Mutating a nanobody against an ArsR family regulator

The target was an ArsR family transcriptional regulator from Eubacteriales.

Target sequence: MPVFQPPGTINAQTHLPNEDLTLELADFYKVFGDCSRLRILFTLLDNELYVNEIAEILGMSQSAVSHQLRILRQHKLVKVKKEGKTSIYSLGDDHVYRILTQGLEHLSH

Starting nanobody, numbered sequentially along the chain: QVQLVESGGGLVQAGGSLRLSCAASGFTISTYNAHWYRQAPGKEREWVAAISRRGLITHYADSVKGRFTISRDNAKNTVYLQMNSLKPEDTAVYYCNVRRIDSSGDFEAYWGQGTQVTVSS

Folding the sequences together gives this model.
């Protein structure tokens, strides 16, 4: 009797992620499919920045940057550390860094 | 003891160049991203430039793009700001800032005491 893997795993015998994992992965990639969000993520490559610095780098309003950062944080693509009245942002983890740099590398072929 | 020390400021004619240095002692700068800020008399401190901890990514304020270059030499534990085509509007105290969020999630930041840059017309 075949044994189904729990959600979030890849069954080596079938070589496919289960449907719930596939849908979750699709939603994850959709967050990257926005130019403003990508531009913000690129400012955070190997950096920790305040909202006003991101805004100045990108020529965006601080409110527009904050809105996009909230979406990115909800999807764990960025993390925030509050220090008193200010908030500093960084990439969520090293996987986010690798996804961004691999995408750029692919497009440069 | 942990400190950042800026140097290389001074008086220069408009159109001239200066190179600022920011030397870290008591800690290793290579795991920090680095920034330059400046503050003119009576004005708020403003961000000028940033460089990533690996040195591969740089960002600049619009007011200095094409004229200033941030760089770092992690082996010398130092960050630099090359300032070319200086204008009287660049007159300010220049501050070095380094920061990171460490593996425990703790924010660390250090500031230098500043170096004066004066650009005469």
């Amino acid at each position: 009797m075949p044994v189904f893997q729990p959600p979030g795993t890849i069954n080596a015998q079938t070589h496919l992620p289960n449907e719930d994992l596939t849908l979750e992965l699709a939603d994850f990639y959709k967050v990257f499919g926005d130019c403003s969000r990508l531009r913000i993520l690129f400012t955070l490559l190997d950096n920790e920045l305040y909202v006003n610095e991101i805004a100045e780098i990108l020529g965006m309003s601080q409110s527009a940057v904050s809105h996009q950062l909230r979406i990115l944080r909800q999807h764990k693509l960025v993390k925030v550390k509050k220090e008193g009245k200010t908030s500093i942002y960084s990439l969520g983890d090293d996987h986010v860094y690798r996804i961004l740099t691999q995408g750029l590398e692919h497009l440069s072929h | 003891q942990v400190q950042l020390v800026e140097s290389g400021g001074g008086l220069v004619q408009a159109g001239g160049s200066l190179r600022l240095s920011c030397a870290a002692s008591g800690f290793t700068i290579s795991t920090y991203n680095a920034h330059w800020y400046r503050q003119a008399p009576g004005k708020e401190r403003e961000w000028v430039a940033a460089i990533s901890r690996r040195g591969l990514i740089t960002h600049y304020a619009d007011s200095v793009k094409g004229r200033f270059t941030i760089s770092r030499d992690n082996a010398k534990n130092t960050v630099y700001l090359q300032m070319n085509s200086l204008k009287p509007e660049d007159t300010a105290v220049y501050y070095c800032n380094v920061r990171r969020i460490d593996s425990s999630g703790d924010f660390e930041a250090y500031w230098g005491q500043g170096t004066q840059v004066t650009v005469s017309s």

All structures and changes in binding were predicted rather than measured.

Trial 1 made N33R in CDR1, where Asn33 lay against target Asn47 and hydrogen-bonded to Glu48. The mutation was predicted to destabilize the complex greatly, so the starting design remained the reference, the best design so far. No reliable pose emerged, perhaps because arginine was too long for this site.

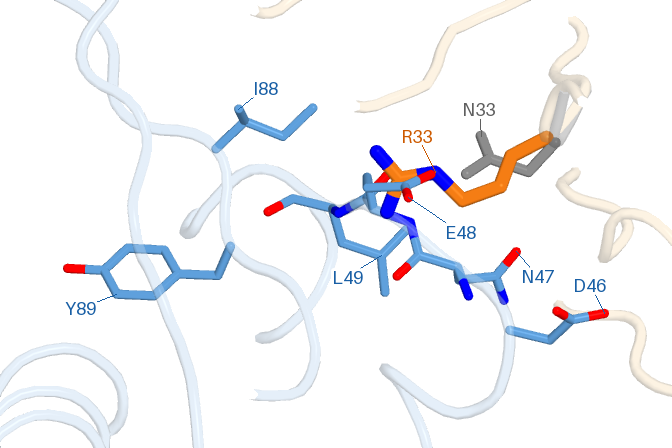
N33R overlaid on the reference pose near target Asp46, Asn47 and Glu48, with the old side chain gray, the new one orange and target residues blue. Only one of the repeated predictions is pictured each time, with dashes for its possible hydrogen bonds; the text goes by what most predictions agree on, which may be fewer bonds.

Trial 2 paired A34T with S52T. Binder Ala34 had no stable contact, while Ser52 in CDR2 rested on target Asp46. Computationally, this variant bound more favorably and became the reference. Thr34 stayed off the target, Thr52 reached both Asp46 and Asn47, and binder Asn33 gained a hydrogen bond to the Asp46 backbone. Thr52's extra methyl may have improved the fit, though neither mutation was tested alone.

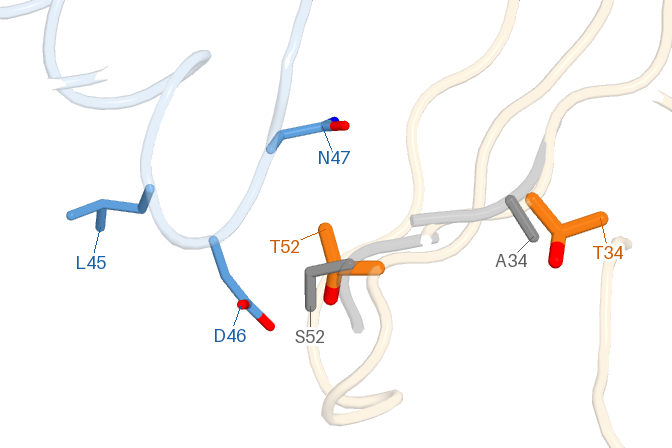
S52T and A34T, with target Leu45, Asp46 and Asn47.

Trial 3 combined R54Y and F107I. Binder Arg54 held target Asp46 through a salt bridge and a backbone hydrogen bond, and also bonded to Tyr97. Phe107 in CDR3 covered target Lys81, Glu83 and Ile88. The modelled variant stuck worse than the reference. Ile107 kept the same neighbors, but Tyr54 merely leaned on Asp46. Binder Arg53 and Gly105 also lost their bonds to target Asp46 and Lys81, respectively, suggesting that weakened polar contacts were the cost.

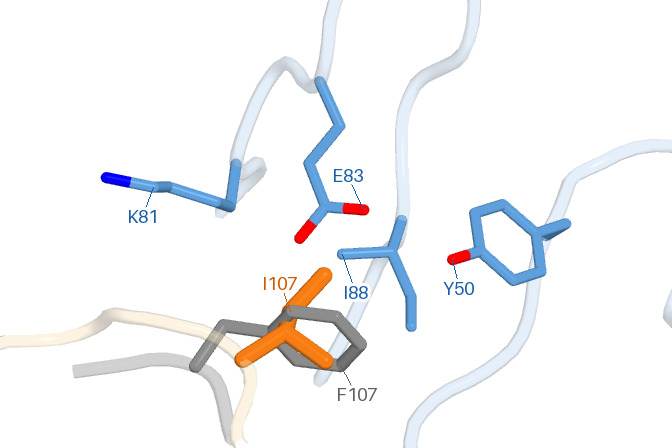
F107I beside target Tyr50, Lys81, Glu83 and Ile88.

Trial 4 introduced I57N, S103D and A109E. Binder Ile57 sat against target Leu45, while binder Ser103 and Ala109 had no lasting contacts. Our model estimated that the mutations diminished binding. Asn57 only grazed Leu45, and Glu109 brushed target Tyr50. Losing a hydrophobic pairing or adding negative charge near an acidic surface could have been responsible.

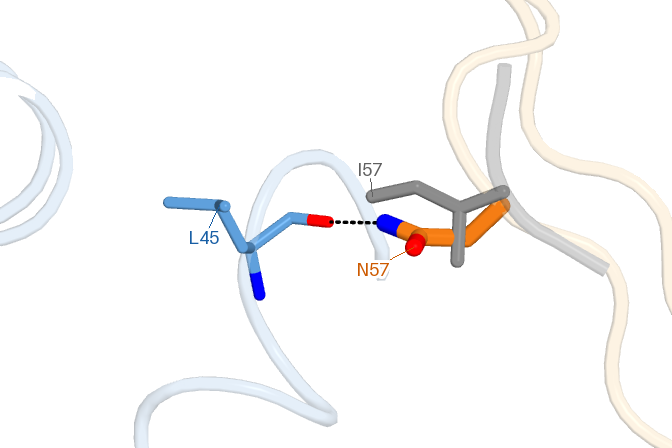
I57N beside target Leu45.

Trial 5 made R99P, R100S and D106Y in CDR3. Arg99 formed a salt bridge with target Glu53, bonded to the Glu48 backbone and lay against Tyr50. Binder Arg100 and Asp106 skimmed target Glu48 and Lys81, respectively. Incorporating these mutations sharply reduced predicted affinity. No dependable pose was found, plausibly because proline removed Arg99's bonds and constrained the loop.

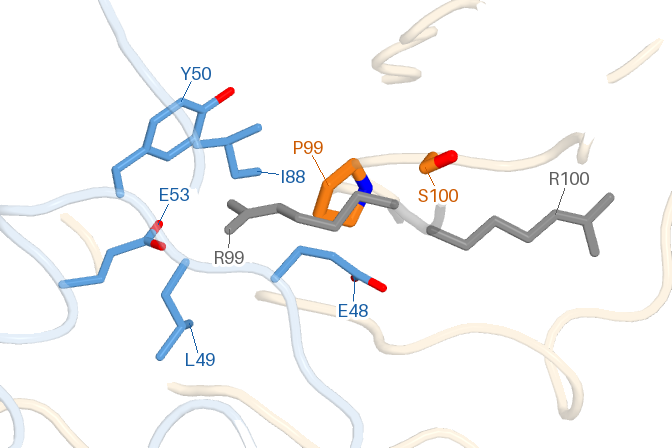
R99P and R100S overlaid on the reference pose near target Glu48, Tyr50 and Glu53.

Trial 6 tested G55N at a CDR2 glycine with no persistent contact. The variant was predicted to grip more tightly than the reference and replaced it. Asn55 settled against target Asp46 and made a backbone hydrogen bond to it, and binder Thr52 bonded to it too. These gains apparently outweighed losing binder Arg53's salt bridge to Asp46 and Phe107's contact with target Lys81.

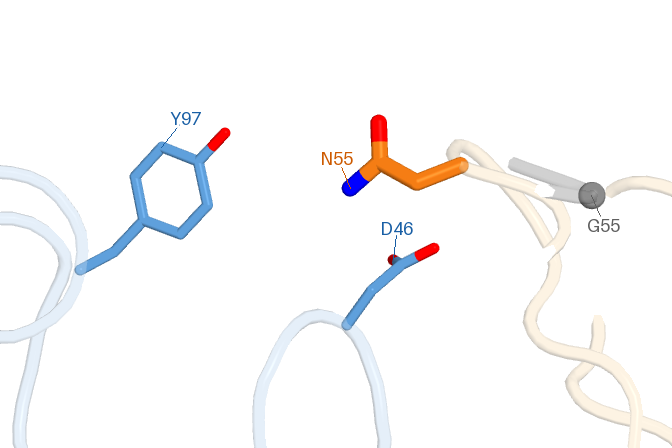
G55N near target Asp46 and Tyr97, with the previous binder overlaid on the new pose.

Trial 7 made R99M, replacing the arginine that engaged target Glu48, Tyr50 and Glu53. The mutation destabilized the computed complex. The binder took a different pose, with Met99 against target Thr101. Methionine is long but uncharged, so it probably could not anchor the original arrangement.

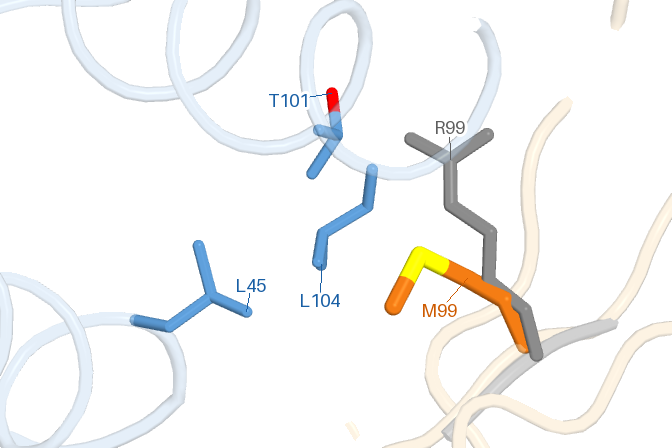
R99M near target Leu45, Thr101 and Leu104, with the reference overlaid on the new pose.

Trial 8 joined L56I and R100Y, at binder residues that lightly touched target Asp46 and Glu48, respectively. Computationally, the variant bound less favorably than the reference. Ile56 lost contact, and Tyr100 still only grazed Glu48. Binder Arg53 switched its salt bridge from Glu48 to Asp46, while binder Arg54 and Ile57 lost packing contacts, suggesting a poorer seating of CDR2.

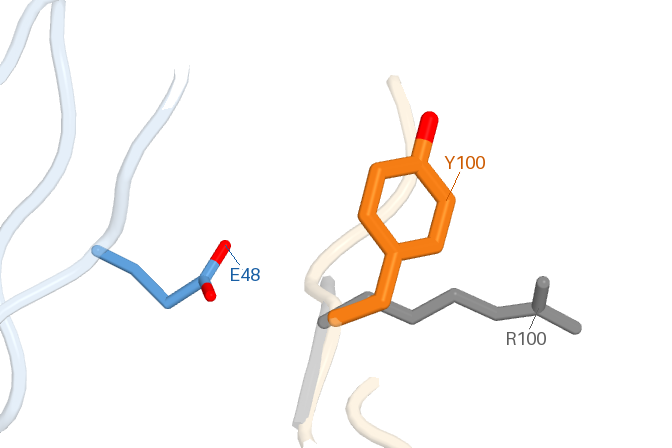
R100Y beside target Glu48.

Trial 9 tested R99I, again at the arginine contacting target Glu48, Tyr50 and Glu53. The variant was predicted to stick far worse than the reference. The pose changed, placing Ile99 against target Thr101, probably because isoleucine could supply neither the salt bridge nor the side-chain hydrogen bond.

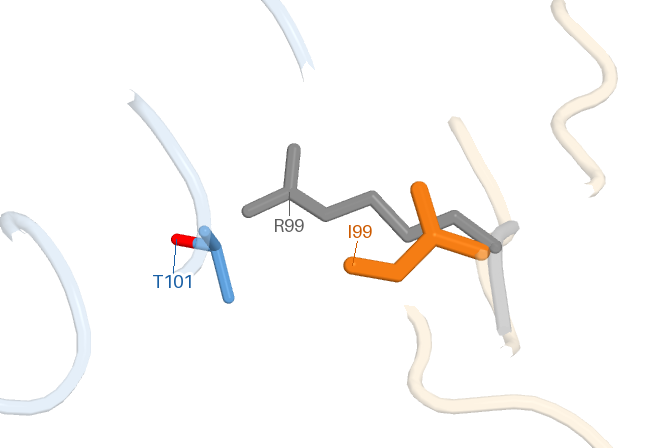
R99I near target Thr101, with the reference overlaid on the new pose.

Trial 10 combined T28S, N55G and I101W. In the binder, Thr28 had no stable contact, Asn55 held target Asp46, and Ile101 rested on target Glu48. Our model estimated that binding was greatly diminished. Trp101 additionally reached target Lys79, Lys81 and Ser90, but Gly55 released Asp46, as did binder Thr52's hydrogen bond and Arg54's backbone bond. Binder Asp62 also approached the similarly charged target Glu56. These costs seemingly exceeded any benefit from tryptophan.

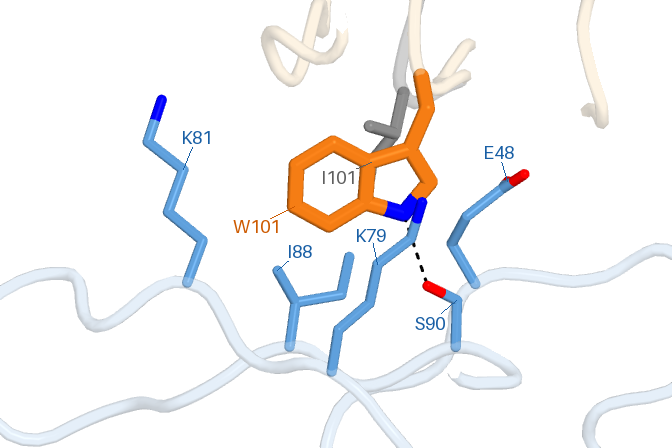
I101W among target Glu48, Lys79, Lys81, Ile88 and Ser90.

Trial 11 made R53T, I57K and F107W. In the binder, Arg53 formed a salt bridge with target Glu48, Ile57 met target Leu45, and Phe107 covered target Glu83 and Ile88. Incorporating the mutations greatly reduced computed affinity. Without a trustworthy pose, contacts could not explain the loss.

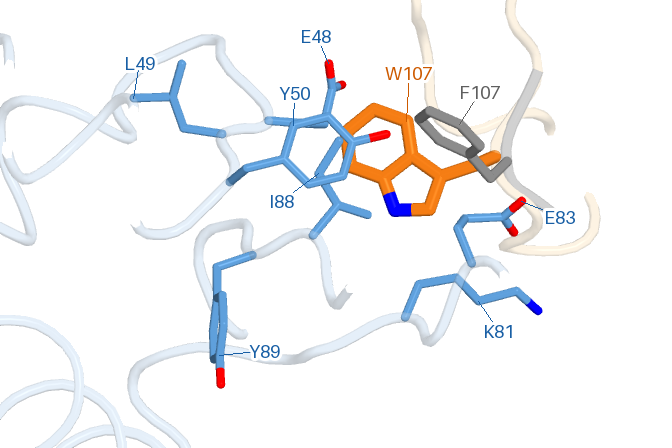
F107W overlaid on the reference pose near target Tyr50, Lys81, Glu83 and Ile88.

Trial 12 brought together R54Y, G105D and A109R. In the binder, Arg54 held target Asp46, Gly105 made a backbone hydrogen bond to target Lys81, and Ala109 had no steady partner. The variant was predicted to grip more tightly and became the reference. Asp105 added salt bridges to target Lys79 and Lys81, while Arg109 paired with target Glu83 and hydrogen-bonded to Tyr50. Tyr54 kept the packing and backbone bond to Asp46, although positions 53 and 54 lost their salt bridges. Charge matching in CDR3 likely helped, but no mutation was isolated.

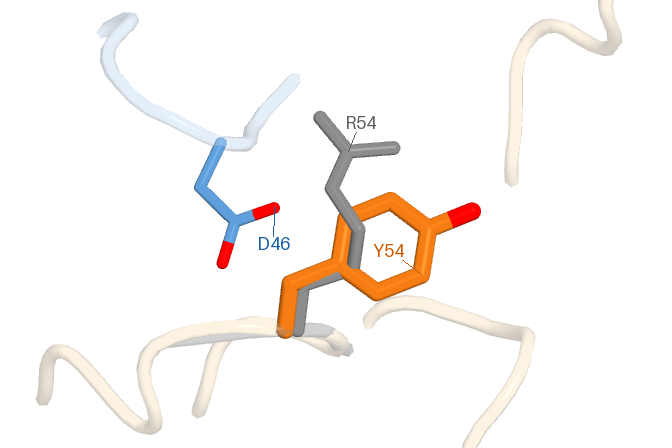
R54Y beside target Asp46.

Trial 13 tested R100G, at an arginine that only brushed target Glu48. The mutation strongly destabilized the predicted complex. Gly100 still skimmed Glu48, and binder Arg53 regained its salt bridge there. However, binder Ile101 lost a backbone bond to Glu48, and binder Asn33 and Arg99 lost packing against target Asn47 and Ile88, respectively. Arg100 may have supported a loop shape that flexible glycine could not maintain.

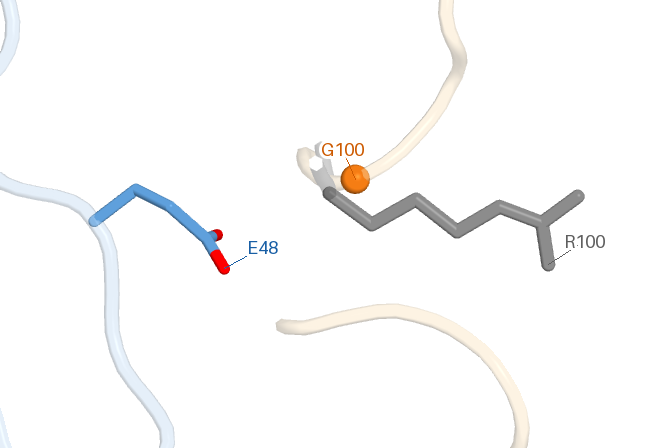
R100G beside target Glu48.

Trial 14 made R99K, where arginine bonded to target Glu48 and Glu53 and lay against Tyr50 and Ile88. Computationally, the variant bound far less favorably than the reference. No convincing pose emerged. Since lysine kept the charge, the site probably also needed arginine's flat guanidinium group and its several hydrogen bond donors.

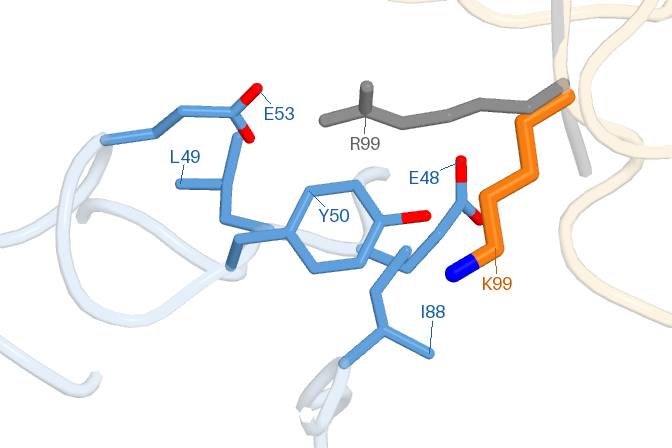
R99K overlaid on the reference pose near target Glu48, Tyr50, Glu53 and Ile88.

Trial 15 combined T52V, R99S and R109F. In the binder, Thr52 bonded to target Asp46, Arg99 to Glu48 and Glu53, and Arg109 to Tyr50 and Glu83. The modelled variant stuck far worse than the reference. Its pose was uncertain. Losing Arg99 might have sufficed, though valine and phenylalanine also lacked the polar groups of the residues they replaced.

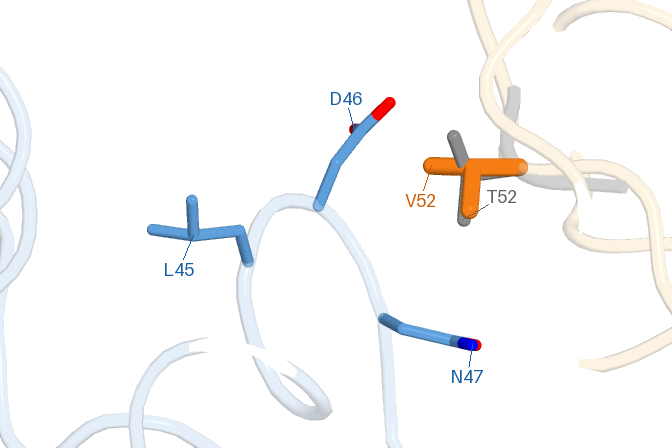
T52V overlaid on the reference pose near target Leu45, Asp46 and Asn47.

Trial 16 paired N33A with Y54F. Binder Asn33 hydrogen-bonded to target Asn47 and Glu48, and binder Tyr54 held target Asp46. Our model estimated that the pair diminished binding. Ala33 retained only packing against Asn47, and Phe54 scarcely reached Asp46. Binder His35 gained a bond to Asn47, but binder Thr52 and Asn55 lost theirs to Asp46, suggesting a weakened polar network.

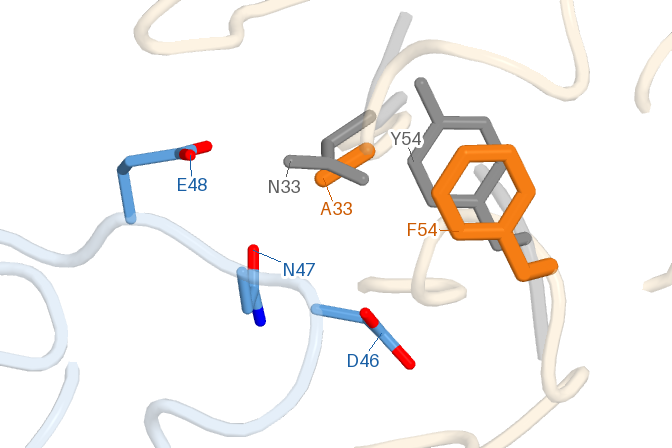
N33A and Y54F beside target Asp46, Asn47 and Glu48.

The best design came from trial 12 and carried A34T, S52T, R54Y, G55N, G105D and A109R. It was predicted to bind far better than the starting nanobody, with a confidently modelled interface.

Final sequence: QVQLVESGGGLVQAGGSLRLSCAASGFTISTYNTHWYRQAPGKEREWVAAITRYNLITHYADSVKGRFTISRDNAKNTVYLQMNSLKPEDTAVYYCNVRRIDSSDDFERYWGQGTQVTVSS

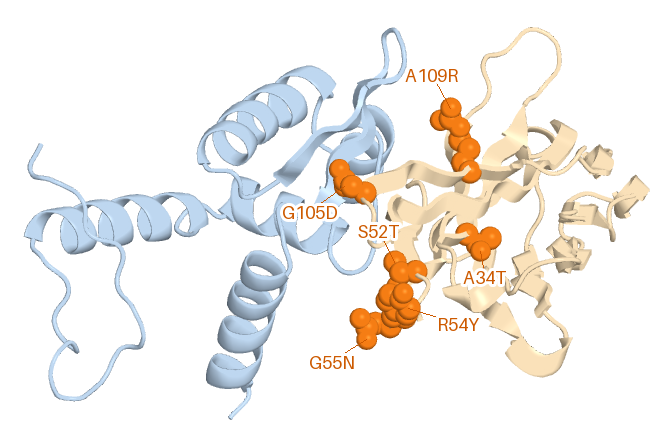
The final complex, with the target pale blue, the binder pale orange and the mutated side chains as orange spheres.

The predictions most clearly favored arginine at binder position 99, facing target Glu48, Tyr50 and Glu53. Around the target's Asp46 to Glu48 loop, they favored compact hydrogen-bonding residues (Asn33, Thr52 and Asn55), accompanied by Tyr54. The preferred design also matched charges, with binder Asp105 facing target Lys79 and Lys81, and binder Arg109 facing target Glu83. It kept hydrophobic packing from binder Ile57, Ile101 and Phe107, along with the untested framework contacts of Tyr37 and Trp47. The predictions argued against replacing Arg99, even with lysine, and against arginine at position 33 or glycine at 100. Polar or charged residues at binder position 57 also looked unfavorable, though they were tried only alongside other mutations.